Editing an antibody Fv against an MBT domain-containing protein 1-like target

The binder covers a surface made mostly of loops and a short helical stretch, where acidic side chains lie among aromatic rings and an exposed methionine. It belongs to MBT domain-containing protein 1-like from Clupeocephala, and the sequence used here may be a single domain of that protein. All structures are computed, and every statement about binding is a prediction drawn from a modelled interface rather than a measurement.

Target sequence: YSNLPFRWFEYLKESKSLAAPVNLFNKEVPNHRFCPGMKLEAVDLMEPRLVCVATVTRIVHRLLRIHFDGWEDEYDQWVDCESPDLYPVGWCQLTGYQLQPPAVTAGSRELQSASKQRKKSQQYKGQKK

Starting Fv: VH: QVQLKQSDAELVKPGASVKISCKASGYIFTRIFIHWVKQKPEQGLDWIGYINPFDGEIKYNEKFKDKVTLTADKSSSTASMHLNSLTSEDSAVYFCKRAYKGKHYWGQGTTLTVSS VL: DILMTQSHKFMSTSVGDRVSITCKASQDVKHYRAWYQQKPGRSPKVLIYSGSNRYTGVPDRFTGSGSGTDFTLTISNVQSEDLTDYFCQQSKSSPKTFGVGTKLELK

This is the structural model for those sequences.
Amino acid sequence: YSNLPFRWFEYLKESKSLAAPVNLFNKEVPNHRFCPGMKLEAVDLMEPRLVCVATVTRIVHRLLRIHFDGWEDEYDQWVDCESPDLYPVGWCQLTGYQLQPPAVTAGSRELQSASKQRKKSQQYKGQKK
Amino acid sequence: QVQLKQSDAELVKPGASVKISCKASGYIFTRIFIHWVKQKPEQGLDWIGYINPFDGEIKYNEKFKDKVTLTADKSSSTASMHLNSLTSEDSAVYFCKRAYKGKHYWGQGTTLTVSS
Amino acid sequence: DILMTQSHKFMSTSVGDRVSITCKASQDVKHYRAWYQQKPGRSPKVLIYSGSNRYTGVPDRFTGSGSGTDFTLTISNVQSEDLTDYFCQQSKSSPKTFGVGTKLELK
Repeated sequence: YSNLPFRWFEYLKESKSLAAPVNLFNKEVPNHRFCPGMKLEAVDLMEPRLVCVATVTRIVHRLLRIHFDGWEDEYDQWVDCESPDLYPVGWCQLTGYQLQPPAVTAGSRELQSASKQRKKSQQYKGQKK
Repeated sequence: QVQLKQSDAELVKPGASVKISCKASGYIFTRIFIHWVKQKPEQGLDWIGYINPFDGEIKYNEKFKDKVTLTADKSSSTASMHLNSLTSEDSAVYFCKRAYKGKHYWGQGTTLTVSS
Repeated sequence: DILMTQSHKFMSTSVGDRVSITCKASQDVKHYRAWYQQKPGRSPKVLIYSGSNRYTGVPDRFTGSGSGTDFTLTISNVQSEDLTDYFCQQSKSSPKTFGVGTKLELK
């Protein structure tokens, strides 16, 4: 596409298309109360059978950036605040649906890992490289 | 089946430019970042950067920012890496990859040889 | 940049042995770490992701363990097909970085 700023009027004329009428849309901004840091259960849109522990990390108007806990940020997904793919904490437990936990429970793994490293450090002390 | 098919090996002269392509299939191309990785013979892997095919957001490793330009074409589901001002140091195998929550897929690699 | 150090470029072992390949990160990468296997002329294949999660189809003899600064890939009951290259990687911060690799060889 060109480097010029996009203009809807020109695009509709060029493509010989009609804009959807405004009255088909809810034009009010919902007074949603999502804030960054809030936890929820979210459908993974790349694997939509899975409902995952997630966090709202950013809000832009109606759009929520959903972060899957324990995963890299590049897997985040943007959804509408009224998306049917968002559920409150506890929804999976209440309904009997399987909840996908965070990728790692950091506390327990770090403790287990530190224990193994101490054994390794003792072995290393006996070897020269 | 998720597949990343890279363009064929290239033999080029120093000072030239080259474009290496990575055609994605088996998933929605715009949903997952494409990463690029360089591997010189008998050496480790260098992360070059990524591109978000949805909006064209790019992050470069600083050591490659003046060498590499990443692009993505939604209509052909193809990510591309352009290397400029080639030298013998650019001779390597270049991989594209995508990863989603432990599901990692790599292209087959493209060998670039820069020779006078 | 987070430096990933694999202290051994080469390790010798025998089929049936247990071997541990180590990686040290210059900063705490938490669980944002992975192990890759690469055979000559092939693309890398992930073995372990997110600290210790085994990728689909990877045999149980491959185990990831450790902390965000010192972590290990352990191969129990080494098979002849395991005698190849192994790389650690961090994905916590950009640039994503790899260890230089460890080649596992027949003793």

Numbering runs sequentially along each chain and follows no antibody scheme. Residues marked heavy or light are the binder's, and all others are the target's.

At the start, heavy Y100 and heavy K101 in CDR-H3 meet target D44 and its hydrophobic neighbours, while heavy K103 pairs with E47. Heavy R31 and heavy I32 rest on M46. The light chain covers G70, W71 and E72, and both chains reach E74. This Fv is the first template. Each design is made from the current template and replaces it only if it is predicted to bind better.

Design 1 carries heavy G102→N / light H31→I, and the modelled interaction gets weaker. In the template, light H31 in CDR-L1 hydrogen-bonds to the backbone of target G70, which isoleucine's side chain cannot do. Heavy G102 only grazes W71, and asparagine adds bulk to a loop that may rely on glycine's flexibility. The variant cannot be placed reliably on the target, so either edit could be responsible.

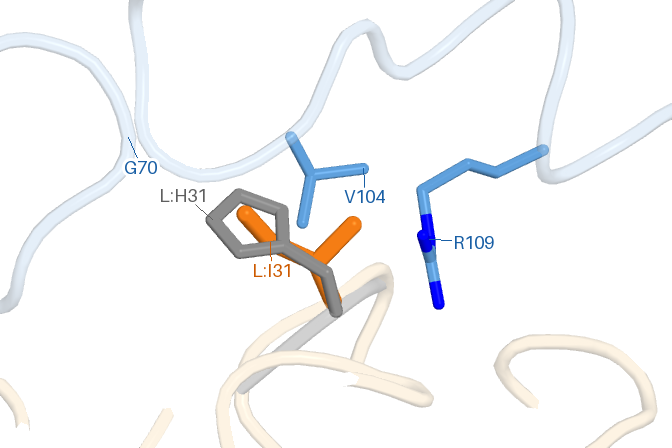
Light H31→I laid onto the template's pose near target G70, V104 and R109, with the old side chain gray, the new one orange and the target's residues blue. Here and below, any dashes link polar atoms that lie close in one sampled model; a bond that most other predictions lack is treated as absent in the text.

Design 2, heavy K101→Y / light S91→N, is expected to be a much weaker binder. Heavy K101 forms a salt bridge with target D44 and lies against F68, W71 and Y75, an arrangement that suits a long hydrocarbon stem with a positive tip. Tyrosine is wider and uncharged. Light S91 in CDR-L3 hydrogen-bonds to E72, and the longer asparagine may not keep that geometry. No dependable pose emerges to show which change matters more.

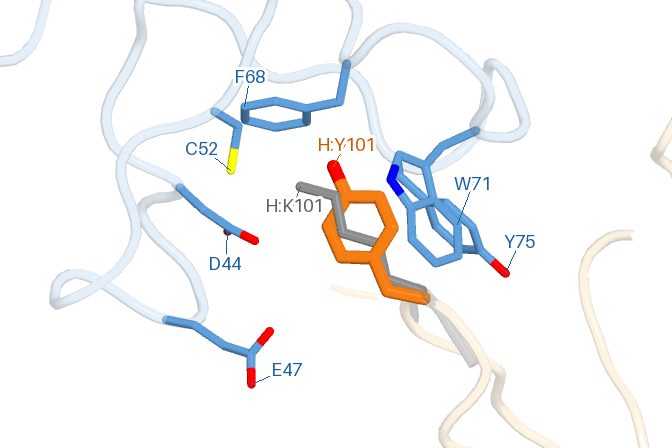
Heavy K101→Y laid onto the template's pose among target D44, F68, W71 and Y75.

Design 3 makes the single edit heavy F33→I, which leaves predicted affinity about the same. Isoleucine sits against target E74 as phenylalanine does in this CDR-H1 position. The pose shifts, bringing heavy Y50 onto E74 while heavy H35 loses its hydrogen bond to that glutamate. The gain and loss may offset each other, and a ring seems unnecessary here. The template stays.

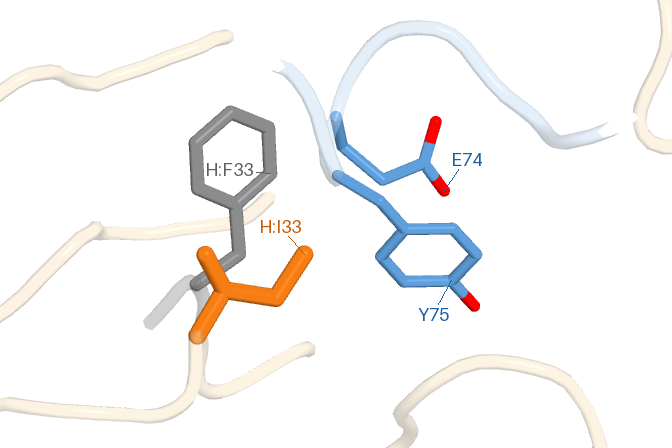
Heavy F33→I beside target E74 and Y75.

In design 4, heavy R31→L / heavy G102→H / light N53→Y is predicted to weaken binding. Heavy R31 rests on target M46, which a leucine could also do, but the edit removes a positive charge facing an acidic surface. Histidine puts a ring at the glycine near W71, and tyrosine enlarges light N53, a CDR-L2 residue with no stable target contact in this template. The modelled pose is too uncertain to separate these possibilities.

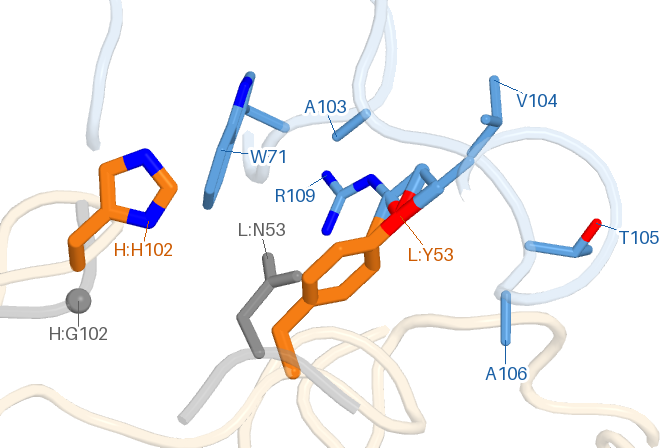
Light N53→Y and heavy G102→H with target W71, A103, V104 and R109.

Design 5 combines heavy A99→K / heavy Y100→F and is expected to reduce affinity sharply. Heavy Y100 hydrogen-bonds to target D44 and lays its ring against D44, M46 and Y75. Phenylalanine keeps the ring but lacks the hydroxyl donor. Heavy A99 only brushes Y75, and there may be no room for a lysine in its place. Both explanations remain inferences, since the variant has no reliable pose.

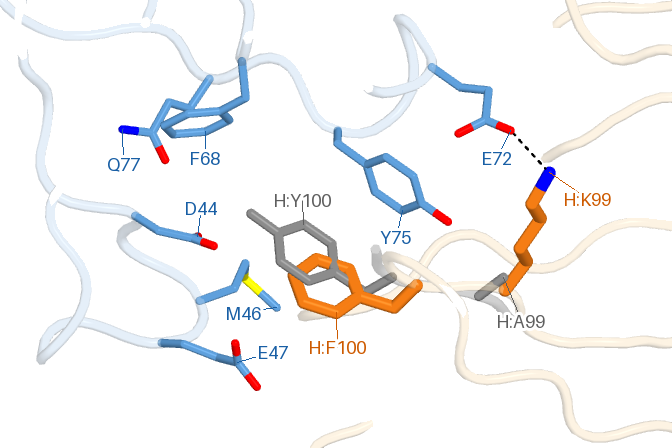
Heavy Y100→F and heavy A99→K near target D44, M46, E72 and Y75.

With heavy I32→V / heavy K101→L / light S52→W in design 6, the modelled interaction gets much weaker. Leucine could suit the target's aromatic rings, but it cannot form the salt bridge to D44. Valine shortens a side chain that rests on M46, and tryptophan replaces the small light-chain serine that hydrogen-bonds to R109. Again there is no trustworthy pose. The lost lysine is a suspect shared with design 2, though neither design isolates it.

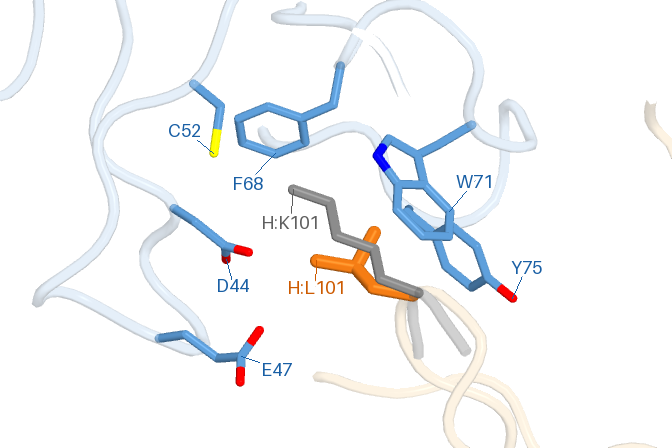
Heavy K101→L laid onto the template's pose beside target D44, F68, W71 and Y75.

Design 7, heavy H104→F / light Y55→H, is predicted to strengthen binding. Neither position, in CDR-H3 and CDR-L2 respectively, holds a stable contact with the target before or after, so the contacts do not explain the gain. The new rings might change how the two chains support their loops, but that is conjecture. Both edits go forward in the new template.

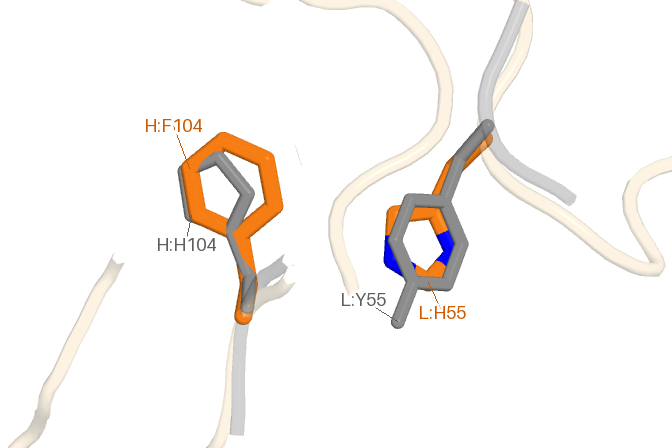
Heavy H104→F and light Y55→H, with no target residue close enough to be drawn.

Design 8 brings heavy Y100→D / heavy K101→I / light S50→V, and predicted affinity falls steeply. Both CDR-H3 partners of target D44 disappear together. Aspartate replaces a hydrogen-bonding ring with a charge likely to repel D44, and isoleucine removes the positive charge next door. Light S50 has only a glancing contact with W71 and V104, so its edit seems the lesser suspect, although no reliable pose is available to check.

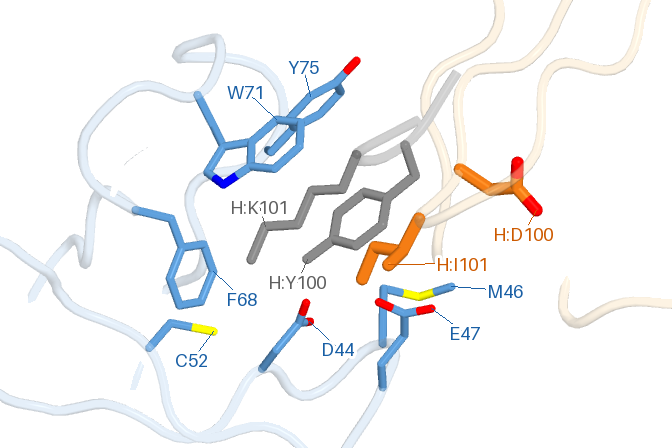
Heavy K101→I and heavy Y100→D laid onto the template's pose near target D44, M46, W71 and Y75.

For design 9, heavy F33→M / heavy Y100→W, the modelled interaction is essentially unchanged. Tryptophan keeps the hydrogen bond to target D44 and the contacts with M46 and Y75. Like tyrosine, and unlike the phenylalanine in design 5, it combines a large ring with a donor, which may be what this position needs. Methionine makes only faint contact with E74, looser than that of heavy F33. Neither edit is kept.

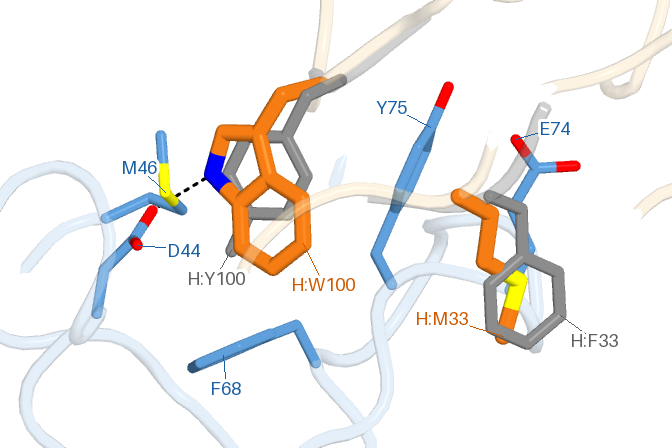
Heavy Y100→W and heavy F33→M with target D44, M46, E74 and Y75.

Design 10 changes only heavy K101→M and is expected to be a far weaker binder. Methionine resembles lysine's flexible stem and could in principle lie against target F68, W71 and Y75, but it has no charge to offer D44. The variant loses any dependable pose. Because this edit stands alone, it points to the positive tip as the crucial feature, in line with the tyrosine, leucine and isoleucine designs.

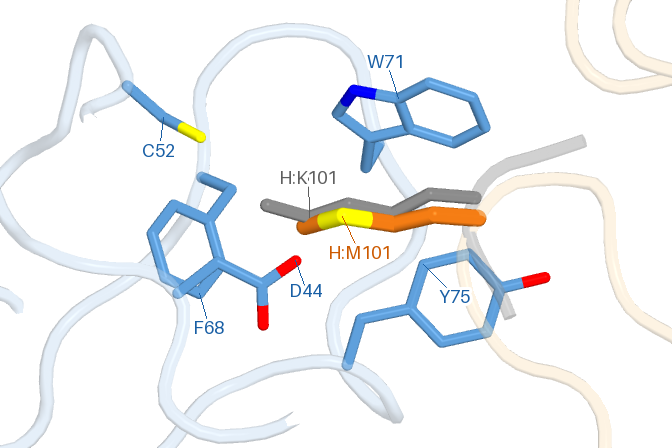
Heavy K101→M among target D44, F68, W71 and Y75.

In design 11, heavy I32→D / heavy A99→T / heavy K103→D is expected to enhance affinity. The edited residues themselves do not show why. Heavy D32 retains only a faint contact with target M46, heavy T99 brushes Y75 as alanine does, and heavy D103 gives up the salt bridge to E47. The pose shifts, however, so that heavy R31 meets E47 and heavy F33 gains contact with M46 and Y75, while light Y32 leaves G70. This new seating may account for the gain, which cannot be assigned to any one edit. All three enter the template.

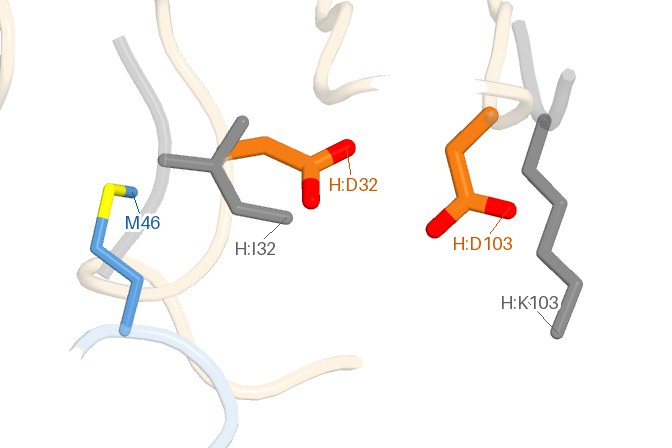
Heavy I32→D and heavy K103→D with target M46, the old binder laid onto the new pose.

Design 12, heavy Y50→G / light G51→T, is predicted to weaken binding greatly. In the current template heavy Y50 in CDR-H2 lies against target E74, and glycine removes that contact. The pose moves, and although heavy R31 picks up P48, it loses E47, heavy F33 loses M46 and heavy F54 loses L45. The tyrosine may therefore brace the heavy chain's position. Light position 51 has no stable target contact with either residue, but replacing its glycine could also distort CDR-L2.

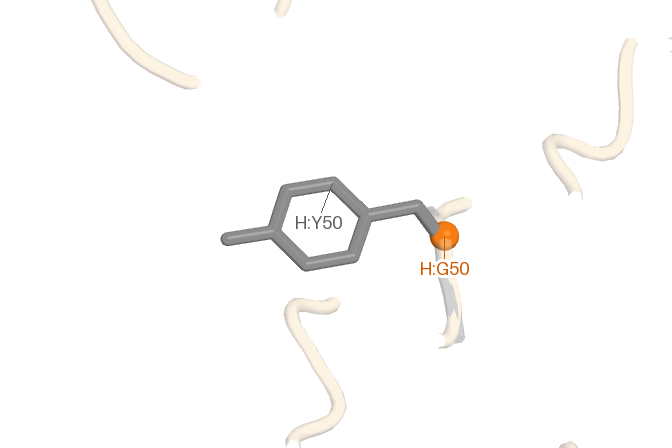
Heavy Y50→G and light G51→T, the old binder laid onto the new pose, with no target residue close enough to be drawn.

The modelled interaction gets weaker in design 13, heavy F54→L / heavy G102→K / light N53→V. Heavy F54 in CDR-H2 spans target L45 and M46, whereas the smaller leucine reaches only M46. Light N53 now hydrogen-bonds to the backbone of A103 in the template, and valine merely grazes that residue. Heavy K102 adds only a marginal contact with Q100 to the one with W71, and heavy R31 loses E47. Reduced hydrophobic cover and the missing hydrogen bond are both plausible costs.

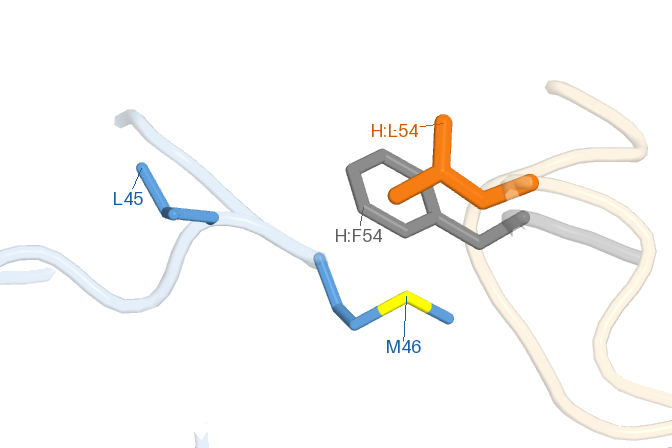
Heavy F54→L beside target L45 and M46.

Design 14 has the single edit heavy D32→S and is expected to be a stronger binder. Both side chains only skim target M46, so no new contact accounts for the gain. Serine does remove a negative charge facing an acidic target, which may ease repulsion while keeping the position small and polar. This design becomes the template.

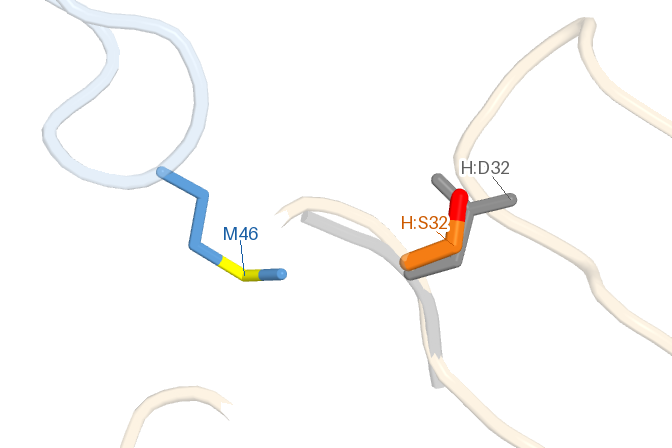
Heavy D32→S next to target M46.

Design 15 carries heavy K101→R / light H31→D / light S50→G, which is expected to reduce affinity. Arginine preserves the salt bridge to target D44, the contacts with F68, W71 and Y75, and a backbone hydrogen bond to Y75. Light D31 still touches V104 but loses the hydrogen bond to G70, and light G50 trades faint contacts with W71, A103 and E110 for one with V104. As the pose shifts, light Y32 regains G70 but loses its hydrogen bond to the W71 backbone. The losses cluster on the light chain, though the arginine cannot be cleared of a role.

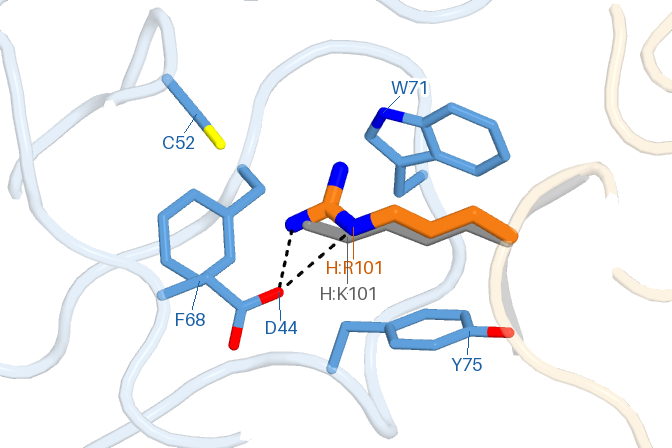
Heavy K101→R with target D44, F68, W71 and Y75, the old binder laid onto the new pose.

In design 16, heavy R31→H / heavy R98→V / heavy Y100→H is predicted to weaken binding severely. Heavy H31 would be shorter and mostly uncharged where arginine meets target E47. Heavy H100 could donate a hydrogen bond, but its small ring may not reach D44 while covering M46 and Y75. Heavy R98 has no stable target contact, yet may support the base of CDR-H3. Without a reliable pose, these effects cannot be told apart.

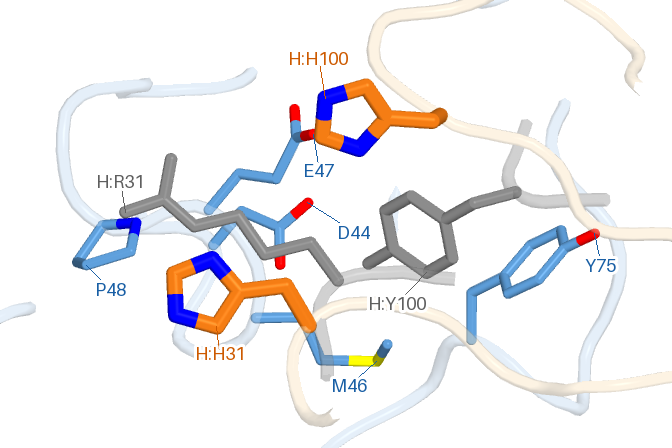
Heavy R31→H and heavy Y100→H laid onto the template's pose near target D44, M46, E47 and Y75.

The best design overall is design 14, which is expected to be a far stronger binder than the start, with moderate confidence in its modelled interface. It carries heavy I32→S / heavy A99→T / heavy K103→D / heavy H104→F / light Y55→H.

Its sequence: VH: QVQLKQSDAELVKPGASVKISCKASGYIFTRSFIHWVKQKPEQGLDWIGYINPFDGEIKYNEKFKDKVTLTADKSSSTASMHLNSLTSEDSAVYFCKRTYKGDFYWGQGTTLTVSS VL: DILMTQSHKFMSTSVGDRVSITCKASQDVKHYRAWYQQKPGRSPKVLIYSGSNRHTGVPDRFTGSGSGTDFTLTISNVQSEDLTDYFCQQSKSSPKTFGVGTKLELK

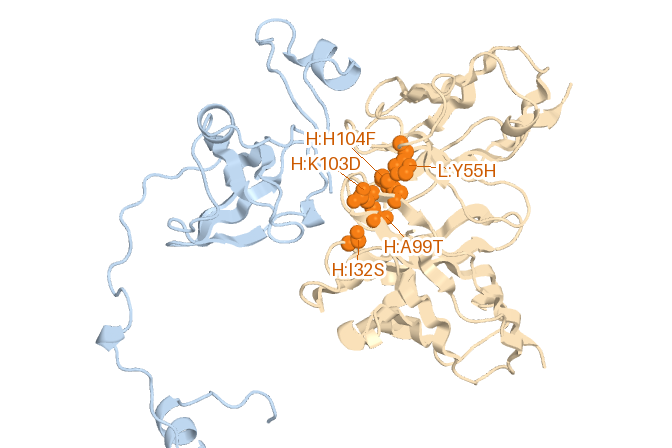
The whole final complex, with the target pale blue, the binder pale orange and the side chains that differ from the start as orange spheres.

The predictions favor a binder built around target D44 and the rings of F68, W71 and Y75. Heavy 101 needs a long, positively charged side chain, with lysine the best supported and arginine able to make the same contacts. Heavy 100 appears to need a large ring with a hydrogen-bond donor, such as tyrosine or tryptophan. Around this core, the models favor keeping heavy Y50 against E74, heavy F54 over L45 and M46, and heavy R31 near E47. Heavy 33 tolerates other hydrophobic residues in the earlier templates, and heavy 32 does better with serine than aspartate.

On the light chain, the favored design uses light H31, light Y32 and light N53 to hydrogen-bond to the target backbone at G70, W71 and A103. Light S91 bonds to E72, and light K96 and light R33 form salt bridges with E74 and E110.

The predictions argue most clearly against an uncharged residue at heavy 101. With less certainty, because the edits come in groups, they disfavor removing the donor or large ring at heavy 100, shrinking the CDR-H2 aromatics, replacing heavy G102, and giving up the light chain's hydrogen bonds. Not every salt bridge is required, since the best design leaves heavy D103 near the like-charged E47. The predicted gains all come from edits at the rim of the interface or behind it, with the residues that engage D44 left in place.